An aspartate near the end of a helix, with a lysine one turn away, lay at the centre of the modelled binding site on the target, a resolvase HTH domain-containing protein. The binder was a nanobody. All structures and changes in binding described here were computed predictions, not laboratory measurements.

The target sequence was: MSKNAFEKLIDDTGIKRKVIAERLDISRSSLYKKAKNPRKMGTDEMAEFADVLGIDTEAVFNAILKT

The starting nanobody was: DVQLVESGGGLVQPGGSLRLSCAASGRTDDLDAMGWFRQAPGKEREFIGAINFDDDVIVYALSEKGRFTISRDNSKNTLYLQMNSLRPEDTAVYYCAANEGESPPEQGYSYWGQGTLVTVSS

Here is the predicted structure of the unmutated complex.
């Protein structure tokens, strides 16, 4: 299955999913579910993702809107 | 196989600018992203920014604060990094990286250049 725009954004940062999950303090399974349906995240969660990824929150928001 | 060769590094004074190039060659048709990373002595490798070829979306690391710009040459499989307002803390080896569209999500970037040294010093 093809990646959505948020999944592409995550991959383009080069940070491994294991590391992202550790930094967010969630399981890799939970990370997978969030990445597959990111529109269910609130703005606080989007900001936390942006912080962990080291990118602007706007970039996360825009990628989610394209999903 | 994909080969990545960085160039354009060198010595520059604080406040100066440099443009880095990354030439991609070999089996480049399946690449879907290219990016820039750097590593200063004694530090972990740091993401700078990347472009996704599927949608031409560019993402930048927040830490570069808008001083760096990524662009590409449509005809030459070449990625550029324009660096402005350089500071001593930008001193690092700069790496180009590339990924194929079907790379596993847990793997990170598959292809790496050898790096080009940028030194920012008075």
């Amino acid at each position: 299955m093809s990646k959505n725009a948020f999944e592409k954004l995550i991959d383009d940062t080069g940070i491994k999913r294991k590391v992202i999950a550790e930094r967010l303090d969630i399981s890799r399974s939970s990370l997978y579910k969030k990445a597959k349906n990111p529109r269910k995240m609130g703005t606080d969660e989007m900001a936390e993702f942006a912080d962990v990824l080291g990118i602007d929150t706007e970039a996360v928001f825009n990628a989610i809107l394209k999903t | 196989d994909v080969q990545l060769v960085e160039s354009g590094g060198g010595l520059v004074q604080p406040g100066g600018s440099l443009r880095l190039s990354c030439a991609a060659s070999g089996r480049t048709d399946d690449l879907d992203a290219m990016g820039w990373f750097r590593q200063a002595p004694g530090k972990e490798r740091e993401f700078i920014g990347a472009i996704n070829f599927d949608d031409d979306v560019i993402v930048y690391a927040l830490s570069e604060k808008g001083r760096f710009t990524i662009s590409r040459d449509n005809s030459k499989n070449t990625l550029y990094l324009q660096m402005n307002s350089l500071r001593p803390e930008d001193t690092a080896v700069y790496y180009c990286a590339a990924n194929e569209g079907e790379s596993p999500p847990e793997q990170g970037y598959s292809y790496w250049g050898q790096g080009t040294l940028v030194t920012v010093s008075s």

Numbering ran sequentially along each chain, not by an antibody scheme. The target's aspartate, D12, was surrounded by the binder's framework residue F47, by A50 and N52 of CDR2, and by Y109 of CDR3.

The first candidate, V to T at position 59 in CDR2, was likely a poorer binder than the starting design. The valine had rested against the target's L9 and I55, whereas the variant could not be placed reliably. Threonine has a similar shape but trades a methyl for a hydroxyl, which probably suited this hydrophobic patch less well.

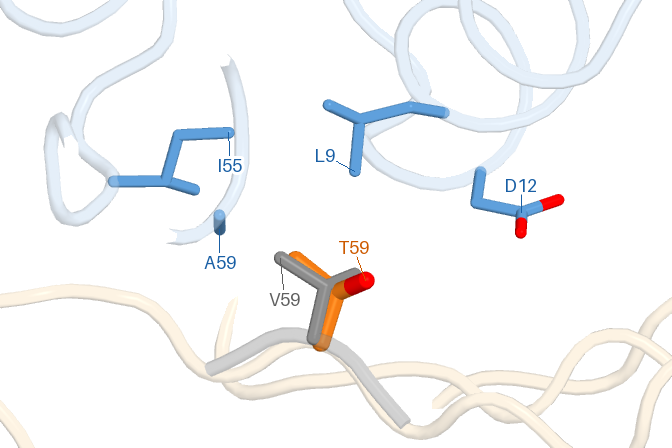
V to T at position 59, with the old side chain in gray, the new in orange, and target residues L9, D12, I55 and A59 in blue. The close-ups each come from a single predicted structure, whose polar contacts are dashed; only those that persist from model to model count as bonds in the text.

According to the model, combining V to K at position 57, V to Y at position 59 and E to D at position 106 greatly weakened the interface. No dependable binding orientation remained. The binder's V57 had grazed the target's K66, and E106 in CDR3 had lain against the target's R17. Repulsion between lysines, crowding by tyrosine and the shorter reach of aspartate could each have contributed.

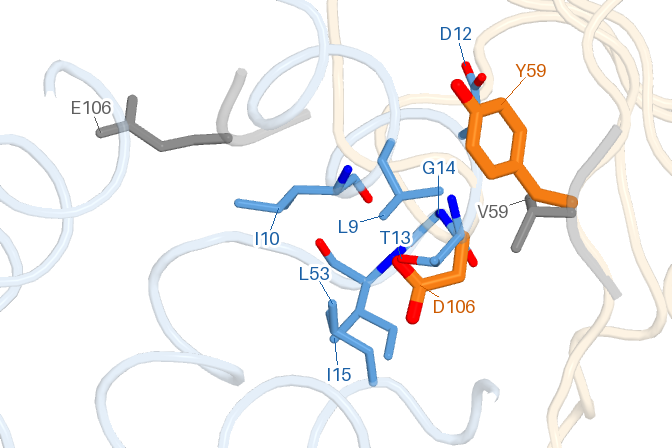
V to Y at position 59 and E to D at position 106, overlaid on the earlier pose near target residues including L9, D12 and I15.

As a result of D to G at position 55 and E to D at position 106, much of the starting design's predicted affinity was lost. The arrangement of the complex became uncertain. D55 had made no lasting target contact, but glycine may have loosened CDR2, while shortening residue 106 may have drawn it away from the target's R17.

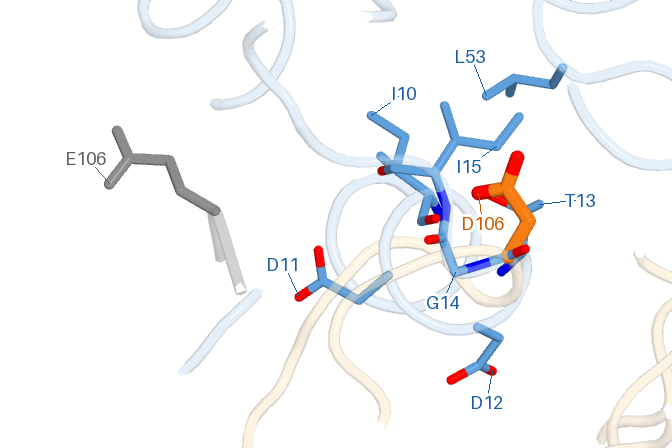
E to D at position 106, overlaid on the earlier pose beside target residues I10 to I15 and L53.

For V to E at position 57 with P to S at position 105, binding was expected to fall far below that of the start. The model found no convincing fit. Glutamate might have complemented the target's K66, but serine removed a rigid CDR3 proline that had leaned on the target's R17. The effects could not be separated.

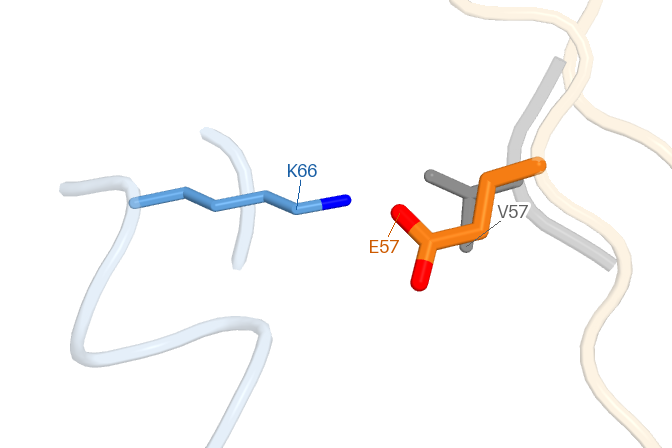
V to E at position 57, overlaid on the earlier pose near the target's K66.

The binder bearing D to E at position 54 and Y to N at position 109 was predicted to adhere far less well than the start. D54 in CDR2 had formed a salt bridge with the target's K8, while Y109 had covered the target's D12 and G14 and hydrogen-bonded to the D12 backbone. Disturbing either could explain why the variant lacked a clear placement.

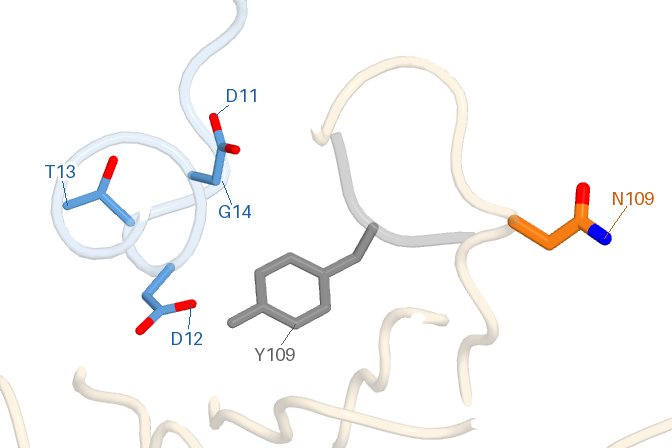
Y to N at position 109, overlaid on the earlier pose beside target residues D11 to G14.

When A to G at position 33 was compared with the starting design, the computed advantage lay heavily with the start. This CDR1 alanine had only brushed the target's D12, so contacts hardly explained the loss of a reliable complex. Added backbone flexibility was one possible cause.

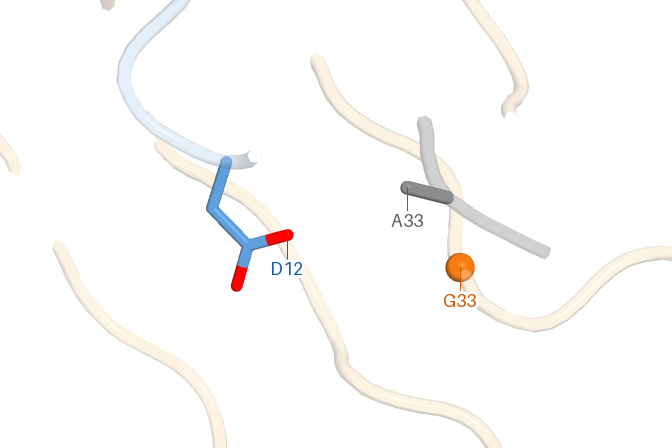
A to G at position 33, beside the target's D12.

A candidate with D to E at position 55 and E to F at position 106 was likely a better binder, and became the best design so far. Where aspartate had made no lasting contact, E55 lay against the target's A5 and K8, formed salt bridges with K8 and K66, and shared a backbone hydrogen bond with K66. An extra methylene apparently brought the charge within reach of these lysines. Residue 106 shifted from the target's R17 to D11 and G14, where an uncharged ring may have been more welcome than an acid. Both replacements were carried forward.

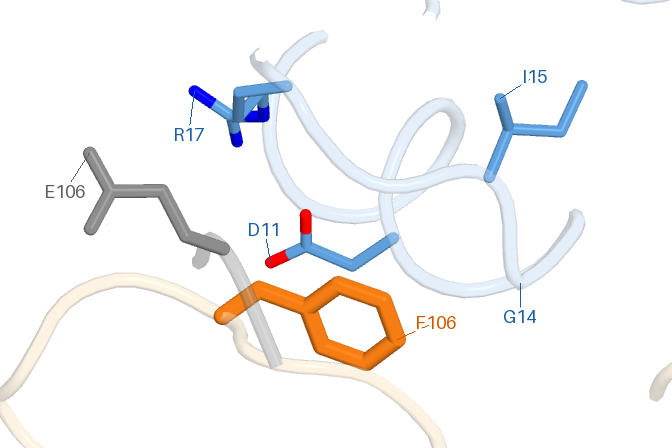
E to F at position 106, with target residues D11, G14, I15 and R17.

The model indicated that F to D at position 106 severely weakened this new interface. The variant had no trustworthy pose. Aspartate removed the aromatic surface that had met the target's D11 and G14, and presumably brought a repelling charge toward D11.

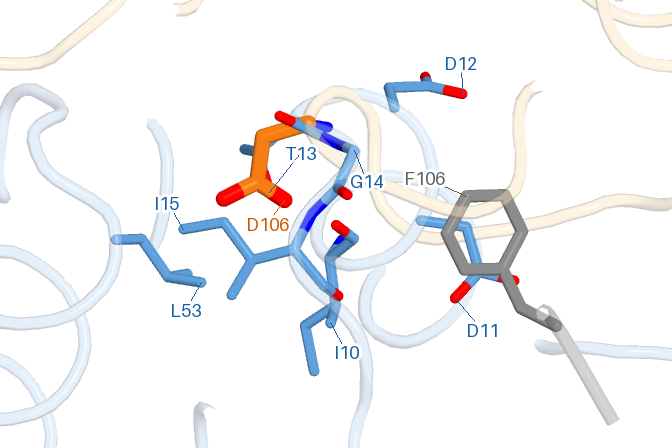
F to D at position 106, overlaid on the earlier pose beside target residues I10 to I15 and L53.

With E to G at position 55, predicted affinity dropped sharply from that of the best design so far. Glycine had no side chain with which to pair with the target's K8 and K66, and may also have made the loop more mobile. No well-defined complex emerged.

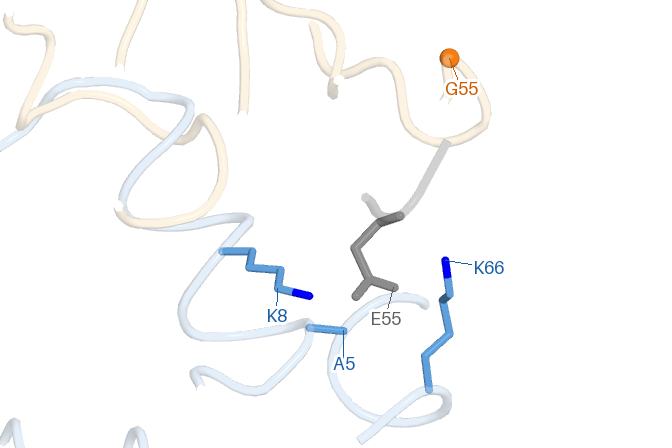
E to G at position 55, overlaid on the earlier pose near target residues A5, K8 and K66.

For A to Y at position 50, E to S at position 100 and E to A at position 102 together, the model expected binding to rise, and all three were carried forward. Tyrosine touched the target's D12, as alanine had. In CDR3, a faint contact with the target's K3 passed from residue 102 to residue 100.

Elsewhere, the binder's V59 exchanged the target's L9 for A59, and P105 met the target's E7. The binder's F47 and N52 ceased packing against D12, while its D32 came close to that like charge. These mixed changes did not identify which replacement had helped.

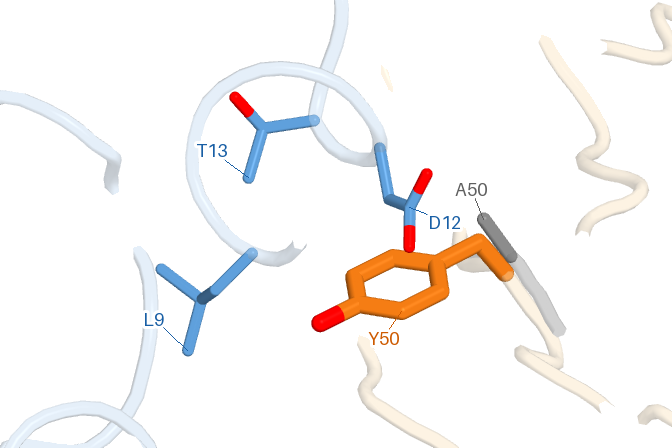
A to Y at position 50, with target residues L9, D12 and T13.

The binder carrying Y to N at position 109 as its only new replacement was predicted to hold the target far more weakly than the best design so far. It could not be positioned with confidence. Asparagine can form hydrogen bonds, but was probably too short to reach the target's D12 backbone or to cover G14 as the ring had.

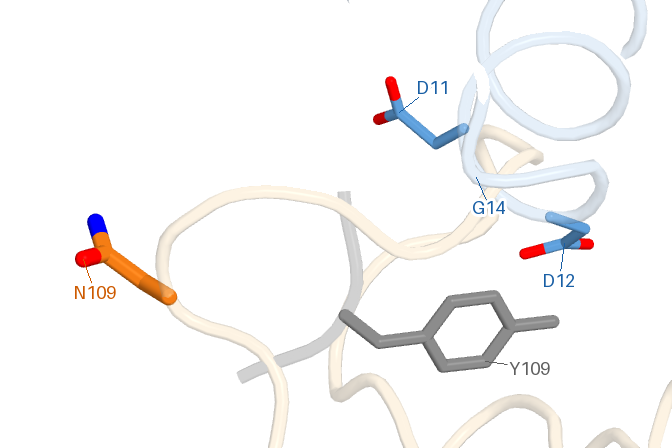
Y to N at position 109, overlaid on the earlier pose near target residues D11, D12 and G14.

Setting E to D at position 55 against the best design so far gave the predicted advantage to glutamate. Aspartate kept the salt bridge to the target's K66 but gave up A5 and K8. The binder's D32 engaged K8 instead, and N52 lost its hydrogen bond to the target's D12. Since the charge was unchanged, side-chain length appeared to make the difference.

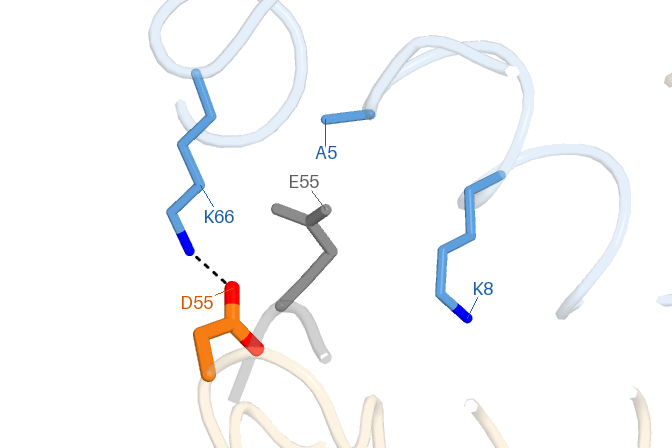
E to D at position 55, with target residues A5, K8 and K66.

Y to W at position 109 likely made a much poorer binder than the best design so far. The contacts with the target's D12 and G14 gave way to an uncertain pose. An aromatic ring alone seemed insufficient, perhaps because tryptophan is bulkier and lacks the hydroxyl of tyrosine.

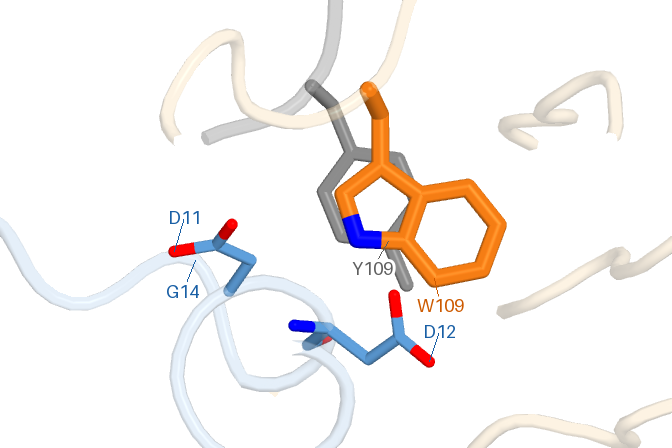
Y to W at position 109, with target residues D11, D12 and G14.

In the model, N to Y at position 99 in CDR3 weakened the interface greatly. Asparagine had scarcely reached the target's K3, whereas tyrosine pressed against D11 and D12 and hydrogen-bonded to D12. The binder's Y50 and N52 also gained packing, and D54 paired with the target's K8. These apparently favorable contacts did not explain the outcome.

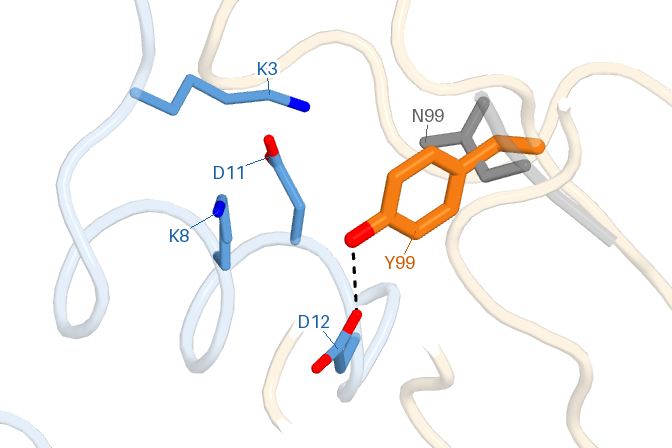
N to Y at position 99, with target residues K3, K8, D11 and D12.

As a result of Y to A at position 50, predicted affinity was gained, and this reversion became the best design so far. Alanine still touched the target's D12. The binder's F47 and N52 regained their packing there, V59 returned to the target's L9, and the binder's D32 no longer approached D12, although framework F37 lost contact with the target's T13 and G14. The smaller residue probably let its neighbours settle around the aspartate. By implication, the earlier gain had come from position 100, position 102 or both.

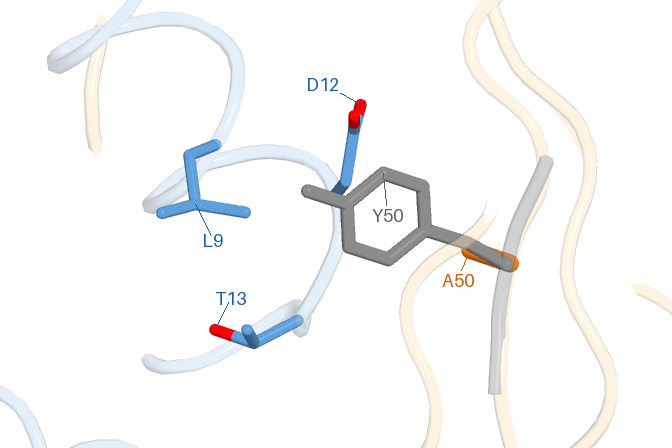
Y to A at position 50, with target residues L9, D12 and T13.

For Y to R at position 109, binding was expected to fall steeply from that of the best design so far. A positive charge might have seemed suited to the target's D11 and D12, yet no credible complex resulted. Flexible arginine presumably could not reproduce the flat packing and backbone hydrogen bond of tyrosine.

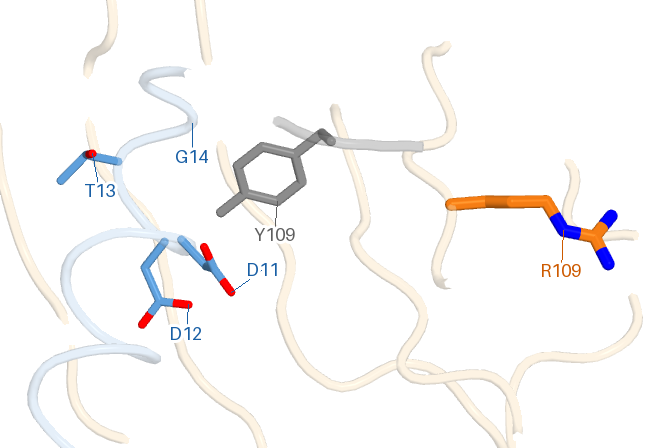
Y to R at position 109, overlaid on the earlier pose beside target residues D11 to G14.

The best design overall was therefore the candidate with A50 restored, whose predicted binding ranked far above that of the start. It carried D to E at position 55, E to S at position 100, E to A at position 102 and E to F at position 106.

Its sequence was: DVQLVESGGGLVQPGGSLRLSCAASGRTDDLDAMGWFRQAPGKEREFIGAINFDEDVIVYALSEKGRFTISRDNSKNTLYLQMNSLRPEDTAVYYCAANSGASPPFQGYSYWGQGTLVTVSS

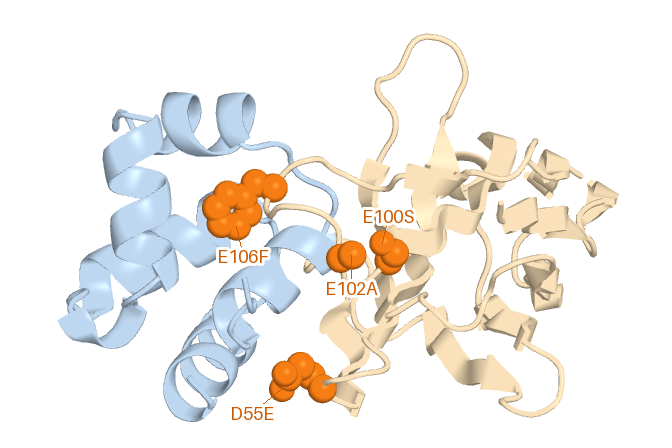
The whole final complex, with the target in pale blue, the binder in pale orange and side chains that differ from the start as orange spheres.

Taken together, the predictions favored a binder that enclosed the target's D12 with F47, a small residue at position 50, a hydrogen-bonding N52 and tyrosine at position 109. They preferred an acid at position 55 long enough to reach the target's K8 and K66, and a compact hydrophobic valine at position 59 against its L9 and I55. Phenylalanine suited position 106, where it finally lay against the target's E7, I10, R17, L31 and A35, with backbone hydrogen bonds to D11 and R17. Framework L62 and K65, never varied, engaged the target's loop from G54 to D56, and neutral residues at positions 100 and 102 were favored as a pair.

The choices to avoid, on the same predictions, were glycine at position 33 or 55, aspartate at 55 or 106, threonine at 59, bulky tyrosine at 50 or 99, and asparagine, tryptophan or arginine in place of Y109.